Q: The target is glutaredoxin from Pseudomonadota: MAKITIYTTMFCPYCIRAKKLLKSKGQEFEEIDIGEHPRERAVMMEKAGGARTVPQIFIGDRHVGGCDDLYALERAGKLDPLLA

The starting antibody Fv, with chains H: and L: each numbered sequentially, is: VH: QVQLQQSDAELVKPGASVKISCKASGYTITDYLMHWAKQKPEQGLEWIGYIDPKTGNTKYNEKFKGKATLTADKSSSTAYMQLNSLTSEDSAVYFCKREYGPHWGQGTTLTVSS VL: DIQMTQSPASLSVSVGETVTITCRASENIKDLLAWYQQKQGKSPQLLVYAADYLVDGVPSRFSGSGSGTQYSLKINSLQSEDFGSYYCQHDLGFLWTFGGGTRLEIK

Co-folded model of the target and the binder:
């Protein structure tokens, strides 16, 4: 069962949108808030290849990307196989 | 404790330029976009544009291209908006606003008068 | 550019009444919509973001709803402190458009 991690900040509407999709698939996930947490922000950026925006989504070892990337996988029918 | 402190009200003549500042405290300015908005008396809000203080990259509402120039100084944690070729239509309150959340500057009143 | 049509432009109501303010977007804005309250001479105050997420500390008589191109802010049992101006705003692509605003006045 793949572990899902999502990096977020407060008041981020794209973060809310990404979480809604994952919840609609019945998935639980670890949410890591980077607001006012510079170490967590740095960890996110390193794991995401330098990306500095939220959300950043990881399914197991795979960096999916942000909200638009998650929805692109869903539209392509490729998200469900990753959630196995 | 996030605070955006804007510069004082300005009274200027037509044709002049003005530079409004927005000093950020309680967070790292390069972590978030800074937006600017205009509000004429008894009128609604208009989006001017944003700056990414980390890169200097900007995006403008087309209405304000050539009127507004957005910059930022990372070392002083301050964003700036310069308004050029002022007319009475530029008389308004101008706000800075951090992306995400409730963090608005207090507003800077600009009065353009002969 | 995404247009935001907010209605009504003004509304005269009494304390205790329920009001609904609406915003229509010219295209799907994917629930990336915020609502603000602004008192005379003050900065806007965020009430709702992501269409229906109420900000902590905002009274529960406020609620946001809607999806796609149609969004609403509802205020149940108005209080005297609720009079002022209200604005919707989309955030799609980090570009902003504000609705034209609604002035809510005491009758």
């Amino acid at each position: 069962m793949a572990k899902i991690t999502i990096y977020t900040t407060m008041f981020c509407p794209y973060c809310i949108r990404a979480k809604k999709l994952l919840k609609s698939k019945g998935q639980e996930f670890e949410e890591i808030d980077i607001g006012e947490h510079p170490r967590e922000r740095a960890v996110m950026m390193e794991k995401a290849g330098g990306a500095r925006t939220v959300p950043q989504i990881f399914i197991g070892d795979r960096h999916v990307g942000g909200c638009d990337d998650l929805y692109a996988l869903e539209r392509a029918g490729k998200l469900d196989p990753l959630l196995a | 404790q996030v605070q955006l402190q804007q510069s004082d009200a300005e009274l200027v003549k037509p044709g002049a330029s003005v530079k409004i500042s927005c000093k950020a405290s309680g967070y790292t300015i390069t972590d978030y976009l800074m937006h600017w908005a205009k509000q004429k008396p008894e009128q609604g809000l208009e989006w001017i544009g944003y700056i990414d203080p980390k890169t200097g990259n900007t995006k403008y509402n087309e209405k304000f291209k050539g009127k507004a120039t957005l910059t930022a100084d990372k070392s002083s944690s301050t964003a700036y908006m310069q308004l050029n070729s002022l007319t009475s239509e530029d008389s308004a309150v101008y706000f800075c606003k951090r992306e995400y959340g409730p963090h608005w500057g207090q507003g800077t009143t600009l009065t353009v008068s002969s | 550019d995404i247009q935001m049509t907010q209605s009504p432009a003004s509304l005269s109501v009494s304390v205790g009444e329920t009001v609904t303010i609406t915003c229509r977007a010219s295209e799907n804005i994917k629930d990336l919509l915020a609502w603000y309250q602004q008192k005379q001479g003050k900065s806007p105050q965020l009430l709702v973001y992501a269409a229906d997420y109420l900000v902590d500390g905002v009274p529960s008589r406020f609620s946001g709803s809607g999806s796609g191109t149609q969004y609403s802010l509802k205020i149940n049992s108005l209080q005297s402190e609720d009079f002022g101006s209200y604005y919707c705003q989309h955030d799609l692509g980090f570009l902003w458009t504000f609705g034209g605003g609604t002035r809510l006045e005491i009758k």

A: All the structures and binding outcomes discussed here are computed predictions, not measurements.

Q: What does H:Thr30Asn + H:Gly101Met + H:Pro102Ala + L:Asp31Pro do?

A: It is strongly disfavored by the calculation, so the starting design remains the incumbent, the best so far. There, H:Pro102 rests against target Phe11 and the H:Thr30 backbone hydrogen-bonds to target Arg52, while H:Gly101 and L:Asp31 only graze target Phe11 and Lys20, respectively. The mutant cannot be placed reliably, and no single substitution can be blamed.

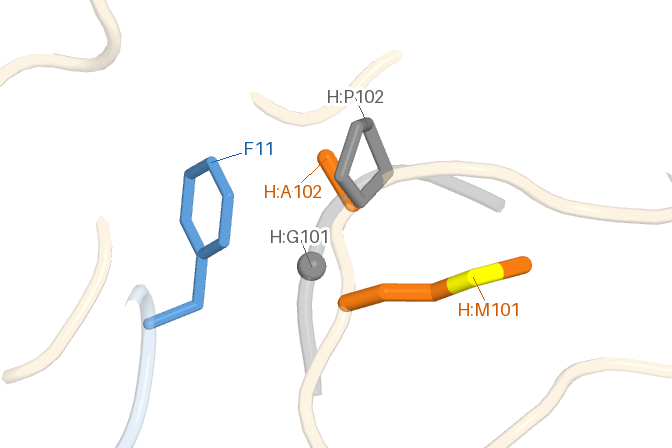
H:Pro102Ala and H:Gly101Met are overlaid on the incumbent's pose near target Phe11, with old side chains gray, new ones orange and target residues blue. In every panel, a dashed line is a polar contact in that particular model; the description keeps to bonds found in a majority of the models.

Q: What about L:Leu32Tyr?

A: This mutant is predicted to bind far worse and is dropped. The leucine sits against target Pro13 and Tyr14, whereas tyrosine yields no trustworthy complex. Its length or its polar hydroxyl may fit poorly there.

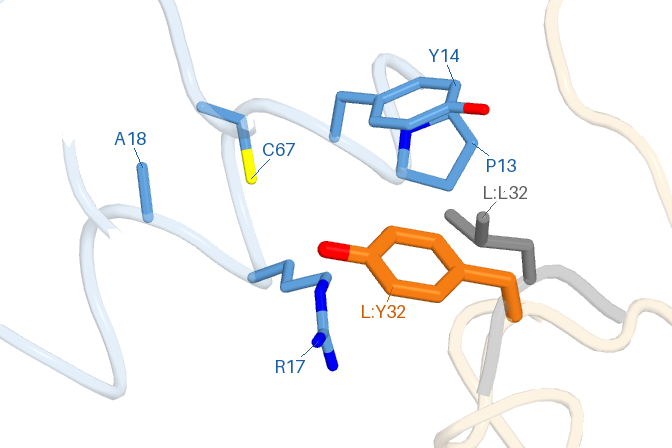
L:Leu32Tyr is overlaid on the incumbent's pose beside target Pro13, Tyr14 and Arg17.

Q: How does H:Gly101Leu fare?

A: It is predicted to boost binding and becomes the incumbent. The glycine in CDR-H3 only brushes target Phe11, and leucine makes no lasting target contact, although L:Tyr49 now reaches target Cys12. The benefit may be indirect, perhaps because replacing a flexible glycine steadies the loop.

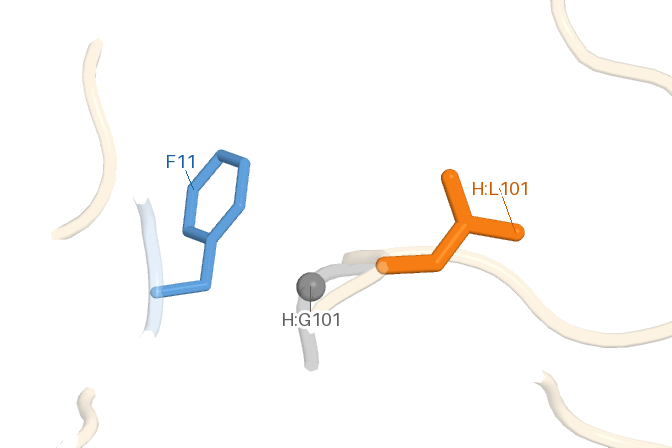
H:Gly101Leu is shown with target Phe11.

Q: And H:Asp31Trp?

A: The calculation favors it, and it is carried forward. In CDR-H1, aspartate holds target Arg41 through packing, a salt bridge and a backbone hydrogen bond. Tryptophan gives up the polar links but lies against both Arg41 and target Pro38. A broad ring suits proline and arginine surfaces, which plausibly outweighs the lost charge pair.

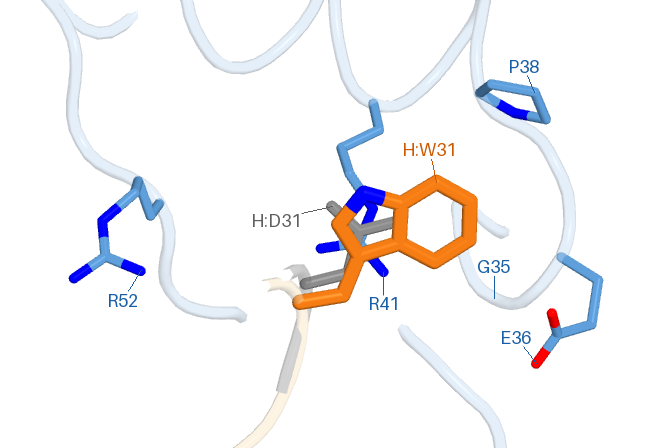
H:Asp31Trp is shown among target residues including Glu36, Pro38 and Arg41.

Q: What happens with L:Gly93Arg?

A: Predicted binding is essentially unchanged, and the incumbent stays. Either residue at this CDR-L3 position hydrogen-bonds to target Tyr14 through the backbone, a link that needs no particular side chain.

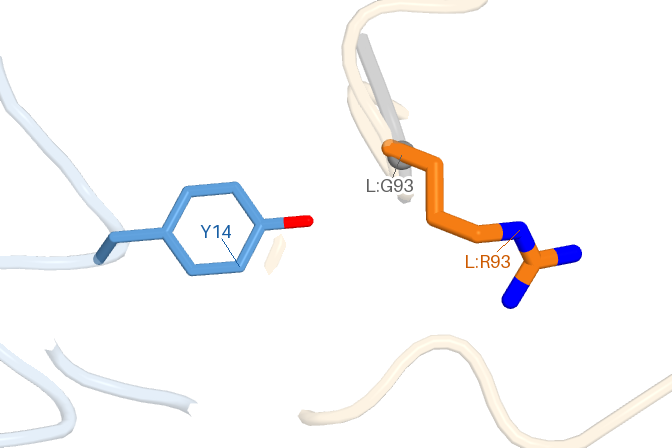
L:Gly93Arg appears beside target Tyr14.

Q: What is the effect of H:Thr30Asp?

A: The calculation is indifferent to it, so threonine stays. In this incumbent, threonine only skims target Arg52. Aspartate makes a backbone hydrogen bond to it, but no salt bridge appears despite the opposite charges.

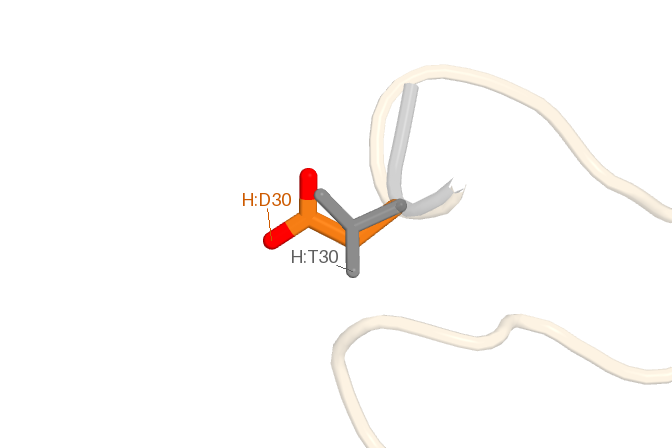
H:Thr30Asp is shown with no target residue near enough to draw.

Q: How about H:Tyr27Ile + H:Arg98Ser + L:Asp56Arg + L:Gly93Thr?

A: The set is expected to reduce affinity sharply and is discarded. In the incumbent, H:Arg98 forms a salt bridge with target Glu36 and the L:Gly93 backbone bonds to target Tyr14. H:Tyr27 and L:Asp56 make only glancing contact with target Glu36 and Met10, respectively. Losing the salt bridge is a plausible cause, but the mutant has no dependable pose and the substitutions cannot be separated.

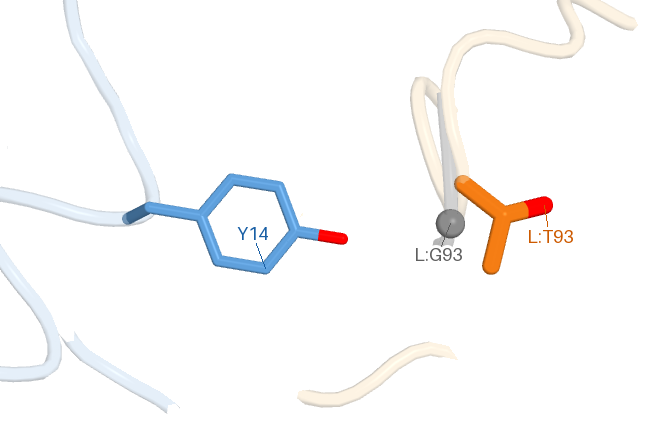
L:Gly93Thr is shown next to target Tyr14.

Q: What does L:Leu32Asp do?

A: It is predicted to diminish binding greatly, so leucine stays. Aspartate still touches target Pro13 but loses target Tyr14. Elsewhere, H:Tyr100 leaves Pro13, L:Tyr49 leaves target Cys12, and H:Tyr32 loses its hydrogen bond to target Arg41, although the H:Trp31 backbone gains one. A short, charged side chain seems a poor cover for this largely nonpolar patch.

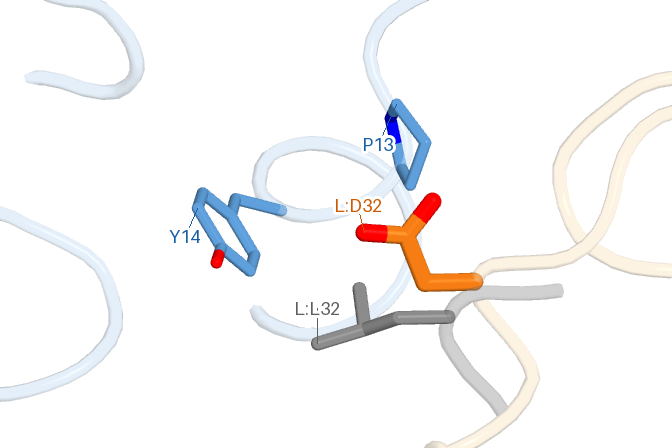
L:Leu32Asp appears with target Pro13 and Tyr14.

Q: And H:Arg98Gln + L:Leu32Asp + L:Tyr49Gly + L:Asp52Ser?

A: The calculation heavily disfavors this mutant, and the incumbent stands. No reliable pose emerges. The replaced H:Arg98 and L:Asp52 form salt bridges with target Glu36 and Lys20, respectively, and the framework residue L:Tyr49 lies against target Phe11, Cys12 and Ile16. Since L:Leu32Asp is very damaging alone, the cost of the other substitutions is unclear.

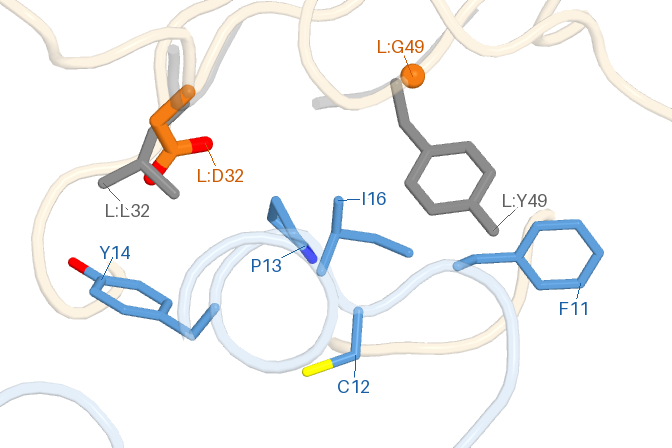
L:Tyr49Gly and L:Leu32Asp are overlaid on the incumbent's pose near target Phe11, Cys12, Pro13, Tyr14 and Ile16.

Q: What comes of H:Asp52Trp?

A: The mutant is predicted to bind worse and is not kept. Aspartate in CDR-H2 forms a salt bridge with target Arg52, while tryptophan merely leans on that residue. Unlike H:Trp31, this ring finds no additional partner, which may be why the trade does not pay.

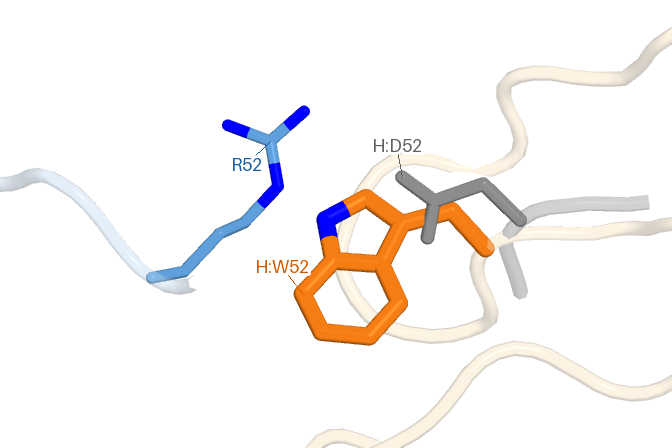
H:Asp52Trp is shown beside target Arg52.

Q: How does H:Lys54Asn + L:Leu32Phe + L:Leu92Asp + L:Gly93Arg fare?

A: It is expected to enhance affinity and becomes the incumbent. L:Phe32 keeps leucine's contacts with target Pro13 and Tyr14 and extends to target Arg17. L:Asp92 hydrogen-bonds to Tyr14, which its predecessor hardly reaches, and L:Arg93 adds packing against that ring while retaining the backbone bond. H:Asn54 touches target Arg52 as lysine does, but without a positive charge.

Elsewhere, L:Asp31 gains a salt bridge to target Lys20 and H:Tyr32 settles against target Arg41. The H:Asp52 salt bridge is lost, as are the contacts of L:Tyr49 with target Cys12 and L:Phe94 with target Tyr14.

No substitution can take sole credit. The contrast with L:Leu32Tyr suggests that a ring fits there if it lacks the hydroxyl, though the accompanying changes may also matter.

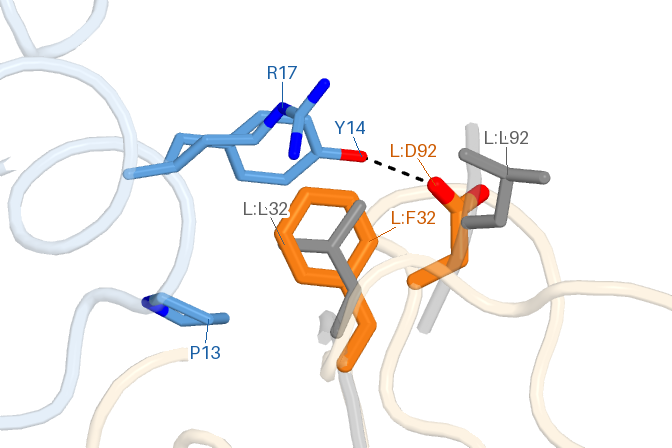
L:Leu32Phe and L:Leu92Asp are shown with target Pro13, Tyr14 and Arg17.

Q: What does H:Thr30Asp do in this background?

A: Expected affinity stays about level, so it is not adopted. Both residues make the backbone hydrogen bond to target Arg52, and the charge seems to add little. H:Tyr32 loses its packing against target Arg41 at no evident cost.

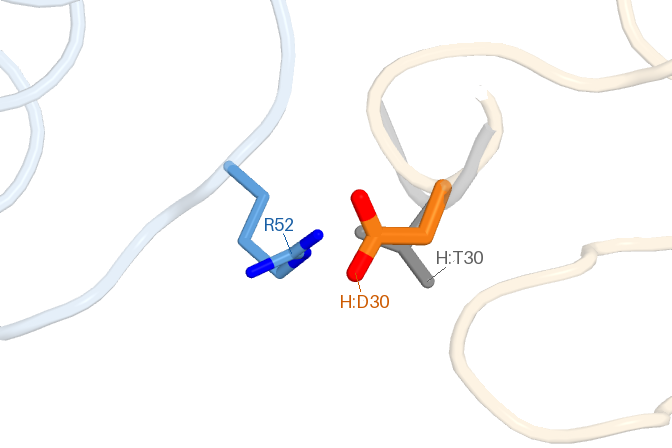
H:Thr30Asp appears near target Arg52.

Q: What about H:Leu33Ile?

A: It is predicted to bind about equally well, leaving the incumbent in place. Neither isomer holds a steady contact with the target, which fits the neutral result.

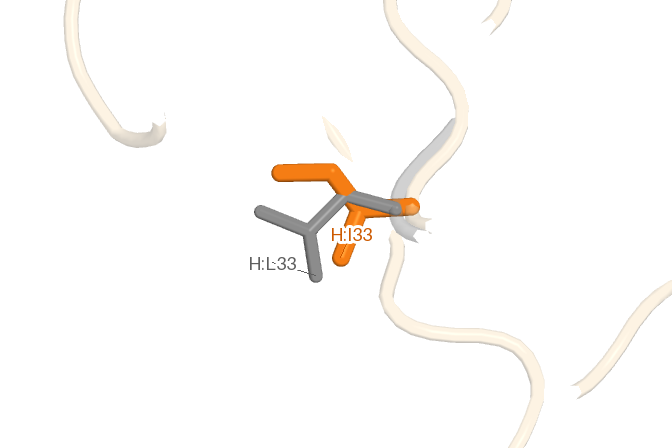
H:Leu33Ile is shown with no target residue within drawing range.

Q: And H:Tyr100Glu?

A: This substitution is predicted to diminish binding, so tyrosine stays. Its ring in CDR-H3 spans target Thr9, Phe11, Cys12 and Pro13. Glutamate hydrogen-bonds to Thr9 and still touches Phe11 and Cys12, but loses Pro13, as does L:Ala50. H:Trp31 also parts from target Glu36, and H:Tyr32 from the backbone of target Gly35. The new hydrogen bond apparently cannot replace broad aromatic packing.

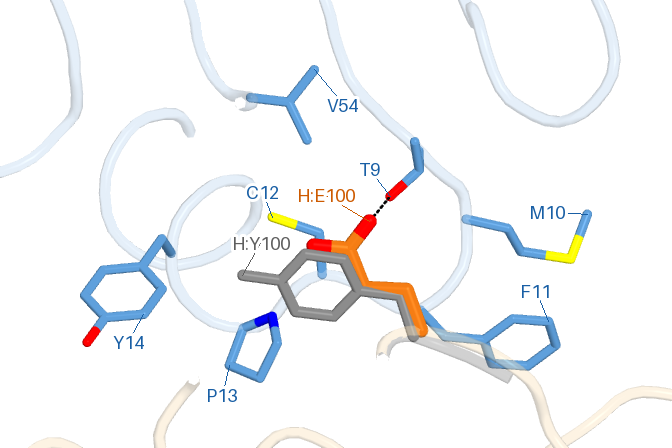
H:Tyr100Glu is shown among target residues including Thr9, Phe11, Cys12 and Pro13.

Q: What happens with L:Val55Pro?

A: The calculation shows no real preference, and valine is retained. Both residues rest against target Phe11 from CDR-L2, so either compact nonpolar side chain seems adequate.

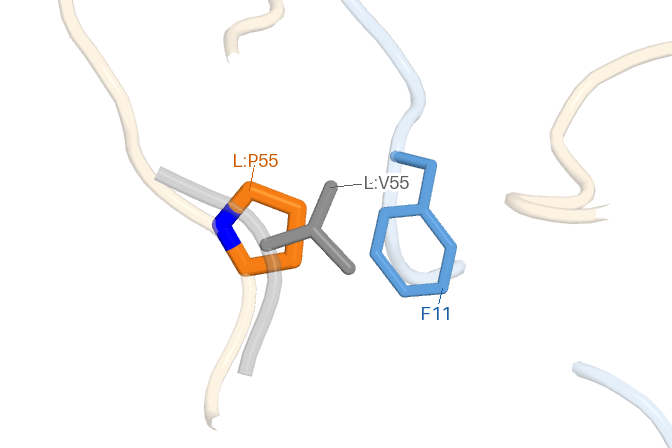
L:Val55Pro appears beside target Phe11.

Q: Which design is best overall?

A: It carries H:Asp31Trp + H:Lys54Asn + H:Gly101Leu + L:Leu32Phe + L:Leu92Asp + L:Gly93Arg. It is predicted to bind far better than the start, with a confidently modelled interface. Its sequence is: VH: QVQLQQSDAELVKPGASVKISCKASGYTITWYLMHWAKQKPEQGLEWIGYIDPNTGNTKYNEKFKGKATLTADKSSSTAYMQLNSLTSEDSAVYFCKREYLPHWGQGTTLTVSS VL: DIQMTQSPASLSVSVGETVTITCRASENIKDFLAWYQQKQGKSPQLLVYAADYLVDGVPSRFSGSGSGTQYSLKINSLQSEDFGSYYCQHDDRFLWTFGGGTRLEIK

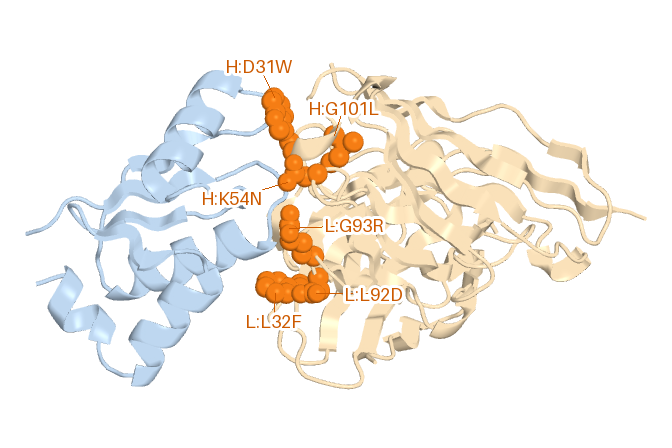
The whole final complex is shown with the target pale blue, the binder pale orange and side chains that differ from the start as orange spheres.

Q: What does this target want from a binder?

A: The predictions favor nonpolar and aromatic cover over target Phe11 through Tyr14. That means a ring at H:100, phenylalanine or leucine at L:32, and H:Pro102, L:Leu46, L:Tyr49 and valine or proline at L:55 around Phe11. They also favor tryptophan at H:31, against target Pro38 and Arg41, and leucine over glycine at H:101.

Polar partners surround this core in the best model: H:Arg98 for target Glu36, H:Tyr32 for target Gly35 and Arg41, L:Asp31 for target Lys20, and L:Asp92 and the L:Arg93 backbone for target Tyr14. Their individual worth is not isolated.

The predictions argue against aspartate or tyrosine at L:32, glutamate at H:100 and tryptophan at H:52. Replacing H:Arg98 also looks risky, though that evidence comes only from combined substitutions.